# Designing a minibinder for a chalcone isomerase domain

The target is a chalcone isomerase domain-containing protein from Gammaproteobacteria.

Target sequence: MLRLSGLILTLLLATTSSANVTAELNQVGNATLKVMFWTIYDSYLYSKDGVYRGVEPELALRIDYRRNIKRDDLIDRTRKEWRKQGVYAGSSETWLQQLGAIWPDMKRGDQIVLRVNAELASEFFFNGELVGSIVDPIFTQRFLSIWLSEKSSYPDLRDQLVGLS

Starting binder: DKPLTYDEIVELILKLMNEEFGMDPKGPEDEEKAKMTANKFLEYMKKRGKSPSEVTQKDLEEWFKEASQ

Backbone model:
Amino acid sequence: MLRLSGLILTLLLATTSSANVTAELNQVGNATLKVMFWTIYDSYLYSKDGVYRGVEPELALRIDYRRNIKRDDLIDRTRKEWRKQGVYAGSSETWLQQLGAIWPDMKRGDQIVLRVNAELASEFFFNGELVGSIVDPIFTQRFLSIWLSEKSSYPDLRDQLVGLS
Amino acid sequence: DKPLTYDEIVELILKLMNEEFGMDPKGPEDEEKAKMTANKFLEYMKKRGKSPSEVTQKDLEEWFKEASQ
Repeated sequence: MLRLSGLILTLLLATTSSANVTAELNQVGNATLKVMFWTIYDSYLYSKDGVYRGVEPELALRIDYRRNIKRDDLIDRTRKEWRKQGVYAGSSETWLQQLGAIWPDMKRGDQIVLRVNAELASEFFFNGELVGSIVDPIFTQRFLSIWLSEKSSYPDLRDQLVGLS
Repeated sequence: DKPLTYDEIVELILKLMNEEFGMDPKGPEDEEKAKMTANKFLEYMKKRGKSPSEVTQKDLEEWFKEASQ
């Protein structure tokens, strides 16, 4: 359409994809989660300048799923990881209910992006579409700590994500 | 504490992958990965003095918890 008549469809294509969510950001690192002989997902960390300094505006975590994962199992895994890090308390069950309202079941090839905004809220994008947010900065810190804390269940993946290996 | 057959070990591995990681493993590729996992489990247990005919569900669950990290 745009090519035939000089229509402005090109702007629509540039603004609606998963690349648009992180297009103005720089990659810090990437890692692949494997469990036994299964590859679960590829993960990518982005920031404004490509350096990880902690949770700050324009930090983004992208997960590209290599397997189908049910939403309720993602919720259960999040609870398990918070308990393992000793931070399951207070608003945790409220946040899990909010995630359950935001997240779909993941299919192989699906992408989720968490982007930190100027208020340190978590904005969730599913296949490039904003599907919800959680505004509490403490949620943002505790949720990203699952991947980015030195206490992560997968310290080698954490080091790859934050640019240390 | 009933000893497991090889097929029961493979089936339990598929169930554990589903329960722990939310996968729904099925088909020949996932069955082959489960067999490869079962073989690693049995090798681990043999080194600890349990033959393939002696392994139990508790043995598998304890091993799986450590090996999946």

All structures and binding outcomes here are computed predictions, not experimental measurements.

## 1. D30F+K33D+S68V

In binder helix 2, D30 hydrogen-bonds to target W38 and forms a salt bridge with target R67, while K33 rests on target F37 and W38. What happens when both change, along with S68 in helix 3?

The design is expected to be a much weaker binder, so the start remains the reference, the best design so far. D33 pairs with target R67, but F30 cannot make aspartate's polar bonds, a possible cost.

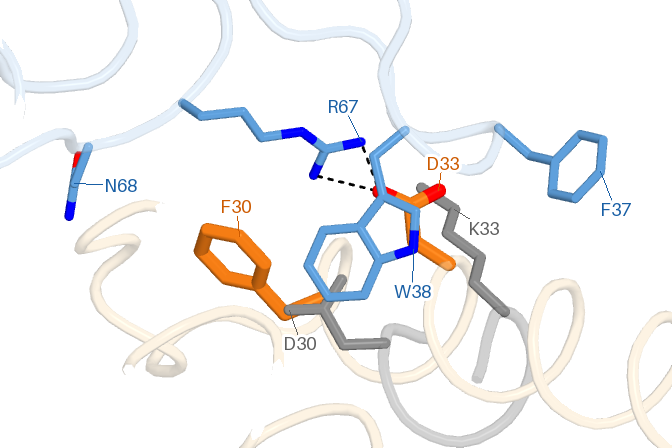
K33D and D30F, with old side chains gray, new ones orange, and target F37, W38, R67 and N68 blue. Each close-up shows one of several predicted models, with close polar atoms joined by dashes; the discussion ignores those that don't recur across predictions.

## 2. A34D+A67V+S68V

Binder A34 sits against target W38, and A67 against target M36. How do larger side chains fare?

Binding is far less likely, by the model, and no reliable placement emerges. A charge pressed against tryptophan may be unfavorable.

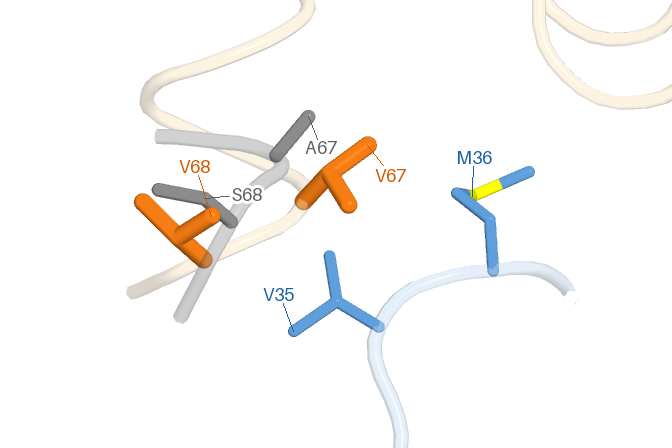
S68V and A67V beside target V35 and M36.

## 3. D24E+S68T

Binder loop residue D24 grazes target R67, and S68 grazes target V35, M36 and Y154. Does an extra carbon on each matter?

Predicted binding is about the same, and the reference stays. E24 pairs with target K70 and T68 meets target V35 and M36, perhaps offset by I13 leaving target W38.

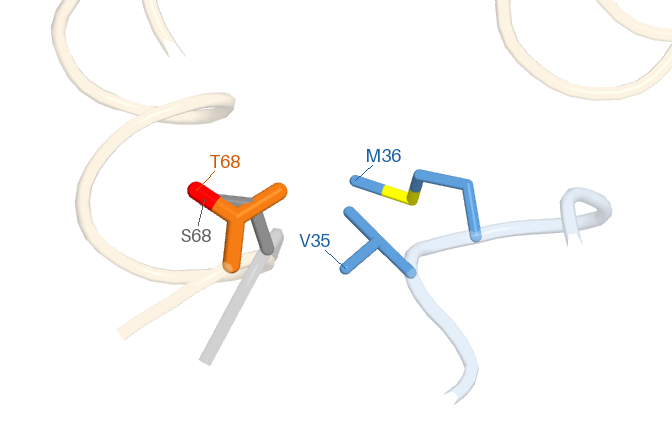
S68T with target V35 and M36.

## 4. N18K+G22Y+W63Y

Binder N18 has no steady partner, G22 skims target residues around K70, and W63 touches target M36. What do a lysine and two tyrosines bring?

The design is about as likely to bind, by the model, and is not kept. Y22 lies against target D73, D76, R77 and K80, so added contact need not improve the prediction.

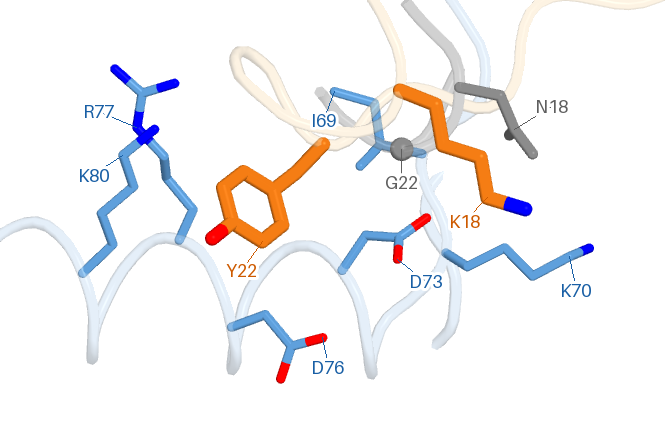
G22Y and N18K with target I69, K70, D73, D76, R77 and K80.

## 5. D30I+K33Y+Q69F

Binder D30 and K33 both engage target W38, while terminal Q69 brushes target K84 and Y154. What if all three become more hydrophobic?

A much weaker binder is expected, with no dependable bound structure. Losing D30's polar bonds is again a plausible cause.

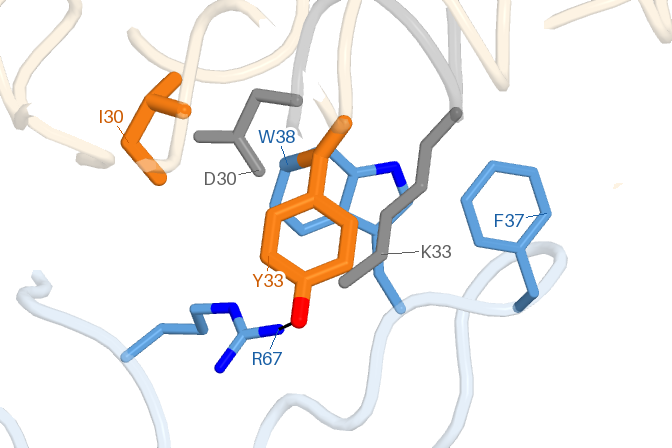
K33Y and D30I near target F37, W38 and R67.

## 6. N18H+E20D+S68T

In binder helix 1, N18 lacks a partner and E20 pairs with target K80. What follows when they change alongside the lightly engaged S68?

This design is expected to be a stronger binder and becomes the reference. D20 keeps the salt bridge and adds a backbone hydrogen bond with target R77. T68 meets target V35 and M36 and makes a backbone hydrogen bond with target Y154. Threonine's methyl may suit that nonpolar patch, though design 3 included it without gain.

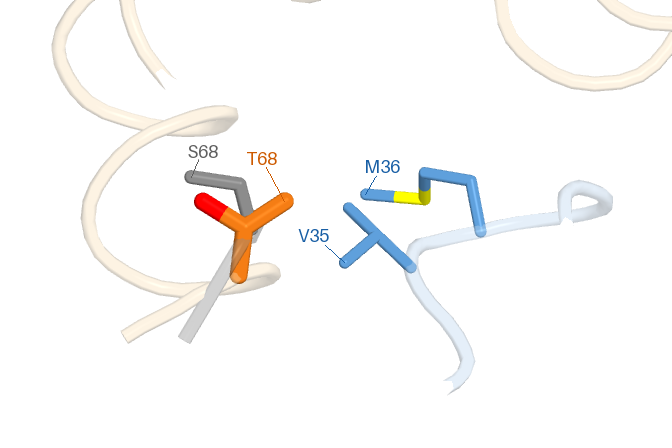
S68T beside target V35 and M36.

## 7. T37W+Q69Y

Binder T37 nestles against target M36 and F37, and Q69 grazes target K84 and S153. How do aromatic rings do here?

By the model, the design is far less likely to bind. Its placement is uncertain, but tryptophan may be too bulky for threonine's space.

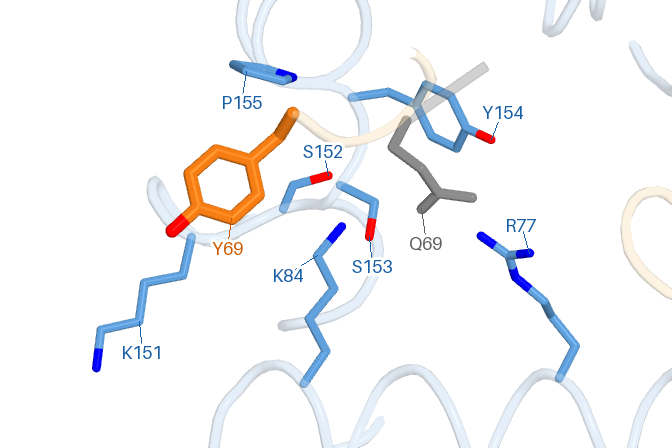
Q69Y overlaid on the earlier design's pose, near target R77, K84, S153 and Y154.

## 8. M17T+D20E+Q69R

Binder M17 spans target V35 and W38, and D20 engages target R77 and K80. What comes of changing them with Q69?

The expected result is a weaker binder. The shorter T17 misses target V35, and E20 only brushes target K84; either loss could loosen helix 1's hold.

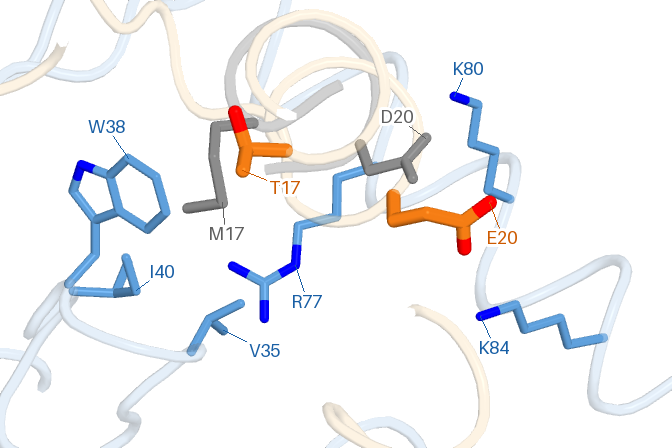
M17T and D20E with target V35, W38, I40, R77, K80 and K84.

## 9. H18V+M23G+D30R

Binder H18 skims target D73, M23 covers target W38 and I40, and D30 bonds to target W38 and R67. What does replacing all three do?

The model makes binding far less likely. The binder sits differently, and none of the new residues holds a contact. Glycine offers no side chain for packing, and R30 may repel target R67.

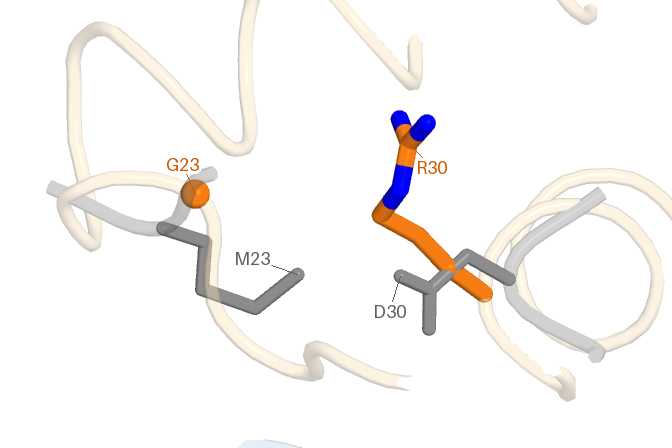
M23G and D30R with the old binder overlaid on the new pose, and no target residue close enough to draw.

## 10. F21Y+W63M

Binder F21 leans on target V35 and R77, and W63 on target M36. Does the choice of side chain matter?

A weaker binder is expected. Both positions keep their partners, so contacts explain little, although T68 loses target M36.

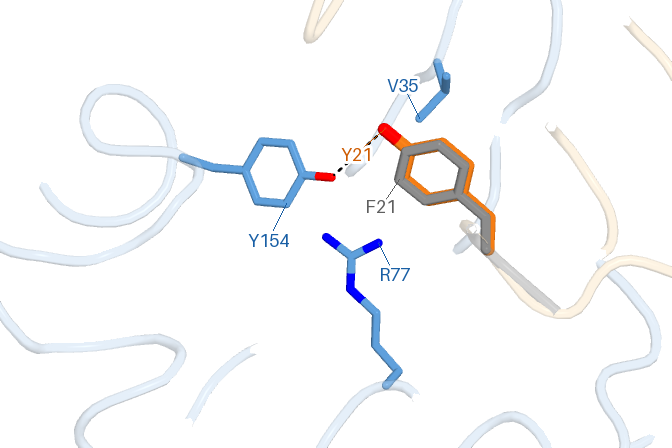
F21Y among target V35, R77 and Y154.

## 11. D24M+M36Y+W63L

The binder's own M36 touches target F37, its W63 touches target M36, and its D24 skims the target's R67 loop. How does this trio fare?

It is much less likely to bind, by the model. Y36 keeps its partner and M24 reaches target K70, but L63 scarcely meets target M36. Lost packing on target V35, F37 and I40 may contribute.

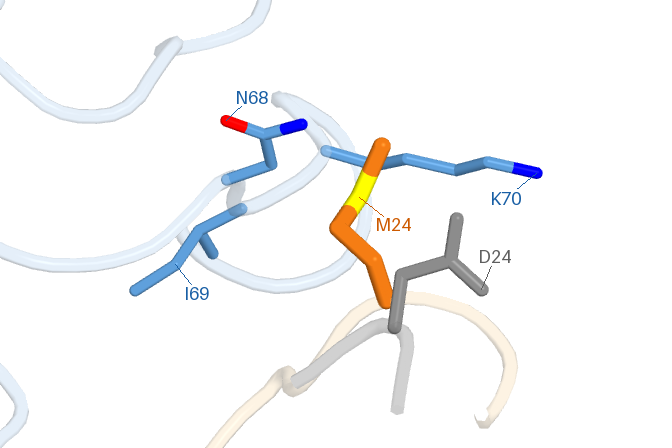
D24M near target N68, I69 and K70.

## 12. E19R+D24E+S51G

Binder E19 and S51 have no steady partners, while D24 grazes target R67, N68 and K70. Do such peripheral positions count?

The design is more likely to bind, by the model, and becomes the reference. E24 rests on target K70 and L14 reaches target W38. R19 and G51 hold no contacts, leaving the cause unclear.

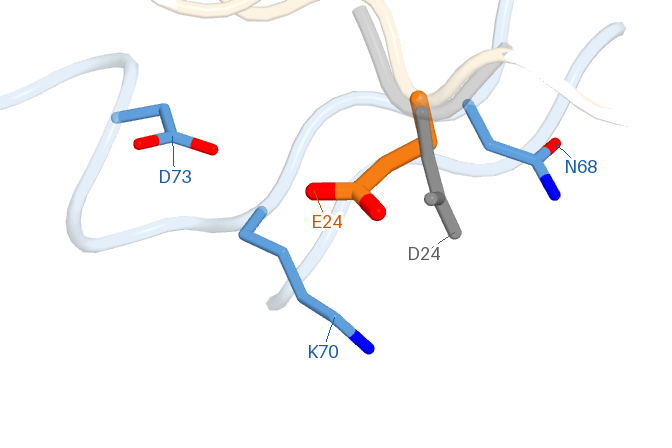
D24E with target N68, K70 and D73.

## 13. I13A+M23E+E24Q

Binder I13 and M23 both lie against target W38, and E24 against target K70. What is the effect of exchanging them?

The design is expected to be a far weaker binder. E23 and Q24 hydrogen-bond to target N68 and R67 respectively, but positions 13, 14 and 23 leave target W38. The new bonds probably cannot replace that hydrophobic cover.

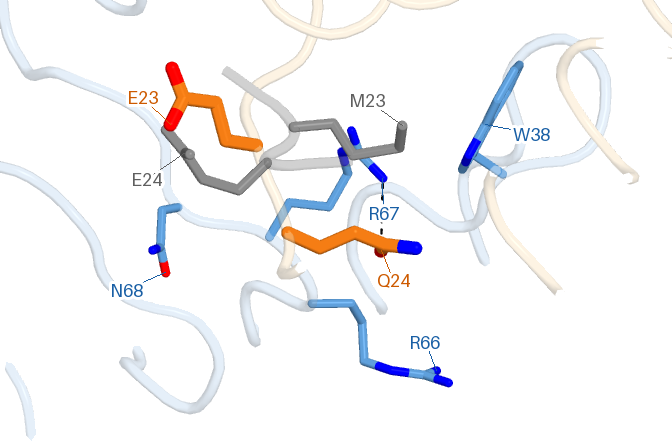
E24Q and M23E near target W38, R66, R67 and N68, with the old binder overlaid on the new pose.

## 14. H18N+R19E+E24D

In the reference, H18 hydrogen-bonds to target D73, R19 is free, and E24 touches target K70. What if the starting residues return?

Binding becomes less likely, by the model. N18 only grazes target D73, and D24 target R67, suggesting that reach matters. Binder I13 and L14 also lose target W38.

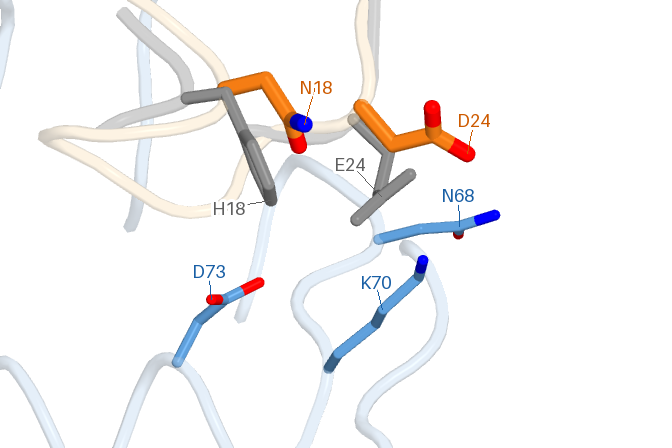
E24D and H18N beside target N68, K70 and D73.

## 15. D20E+M23V

Binder D20 has a backbone hydrogen bond with target R77, and M23 contacts target W38 and R67. What if one grows and the other shrinks?

Expected binding is essentially unchanged, so the reference stands. E20 adds a salt bridge with target K80, perhaps balancing V23's fainter packing.

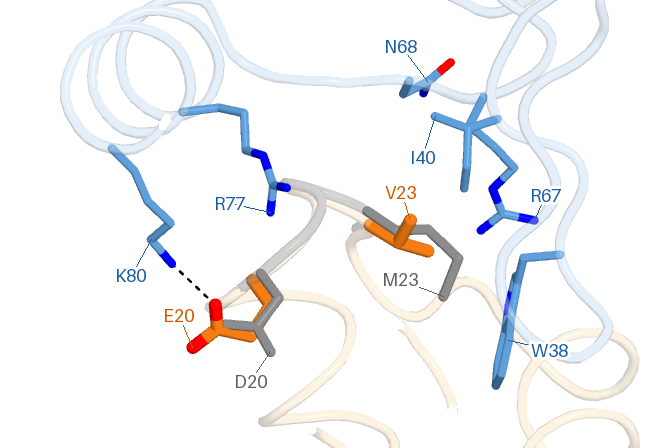
M23V and D20E with target W38, I40, R67, N68, R77 and K80.

## 16. H18Q+R19H+M36E

Binder H18 bonds to target D73, R19 is unpartnered, and binder M36 lies on target F37. Where do these substitutions lead?

They give what is expected to be a weaker binder. Q18 loses the hydrogen bond, and E36 still meets target F37, whose nonpolar ring probably suits methionine better.

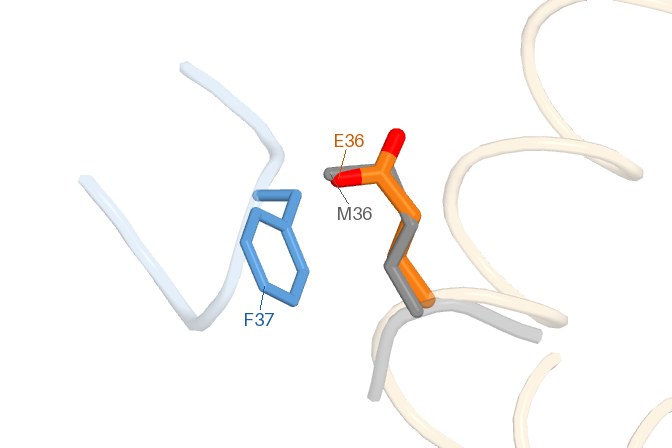
Binder M36E beside target F37.

## 17. M23V+P25M

In the binder loop, M23 touches target W38 and R67, while P25 just brushes target R67. What happens when the methionine moves two places along?

A stronger binder is expected, and it becomes the reference. M25 takes over target W38, V23 settles against target I40 and R67, and E24 bonds backbone to backbone with target N68. Removing proline may let the loop fit more closely, though P25M is not tested alone.

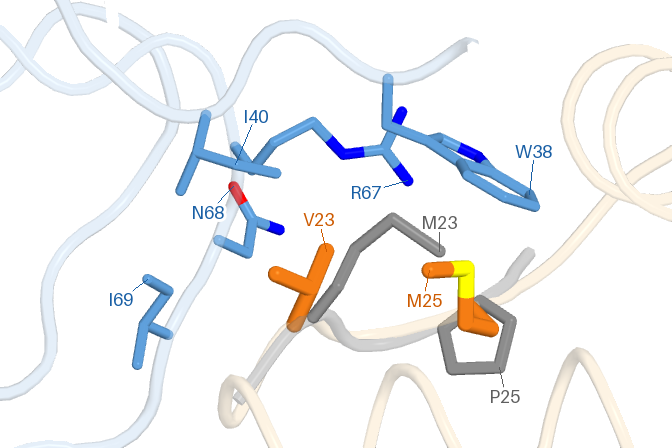
M23V and P25M with target W38, I40, R67, N68 and I69.

## 18. R19K+E24D+K33R

Binder R19 now has a backbone hydrogen bond with target K80, E24 engages target R67 and N68, and K33 touches target F37 and W38. How do charge-preserving swaps behave?

By the model, this design is less likely to bind. R33 gains a hydrogen bond to target F37's backbone, but K19 loses its contact and D24 retains only backbone bonds, losses that may outweigh the gain.

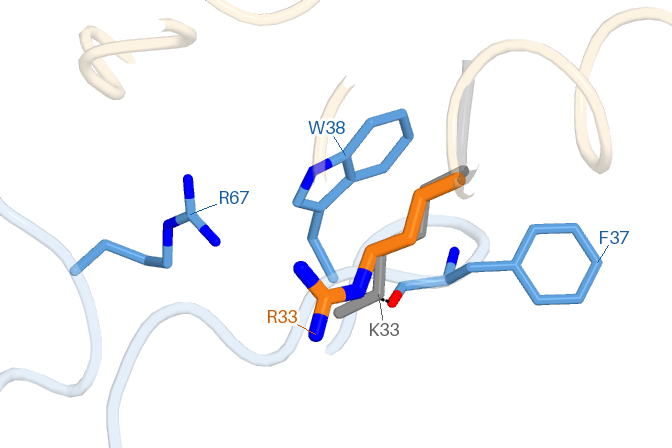
K33R near target F37, W38 and R67.

## 19. R19Y+A34L

Binder R19 contacts target K80, and A34 sits against target W38. What do tyrosine and leucine do there?

The design is expected to be a much weaker binder. Y19 rests on target K80 and L34 on target W38, but I13, H18 and V23 lose contacts. Leucine may wedge the surfaces apart, consistent with design 2, which also enlarges A34.

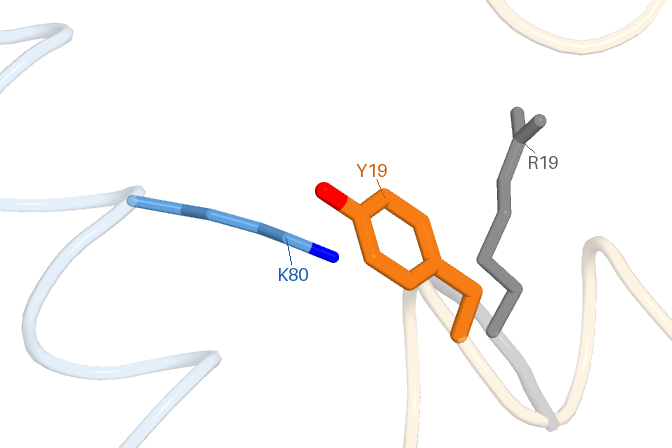
R19Y beside target K80.

## What this target wants from a binder

Design 17 is the best overall and is expected to be a much stronger binder than the start. It carries N18H+E19R+E20D+M23V+D24E+P25M+S51G+S68T.

Final binder: DKPLTYDEIVELILKLMHRDFGVEMKGPEDEEKAKMTANKFLEYMKKRGKGPSEVTQKDLEEWFKEATQ

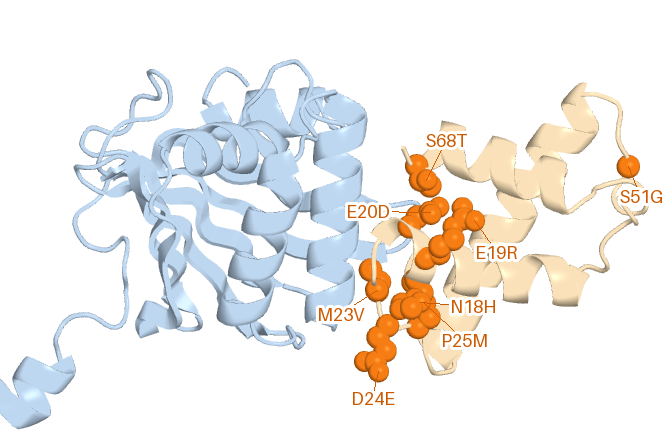
The final complex, with the target pale blue, the binder pale orange and side chains that differ from the start as orange spheres.

Substitutions come in groups here, so single-position preferences are inferences. The predictions favor hydrophobic cover for target V35, M36, F37, W38 and I40, supplied by binder I13, M17, F21, V23, M25, M36 and W63, with compact A34, T37 and T68.

Around that patch, they favor specific polar partners: binder D30 for target W38 and R67, H18 for target D73, and E24, rather than the shorter aspartate, for target N68. Binder R19 and D20 add backbone hydrogen bonds with target K80 and R77.

They disfavor designs that replace binder D30 with a hydrophobic or positive residue, enlarge A34 or T37, put acidic residues at binder positions 23 or 36, or strip packing from target W38.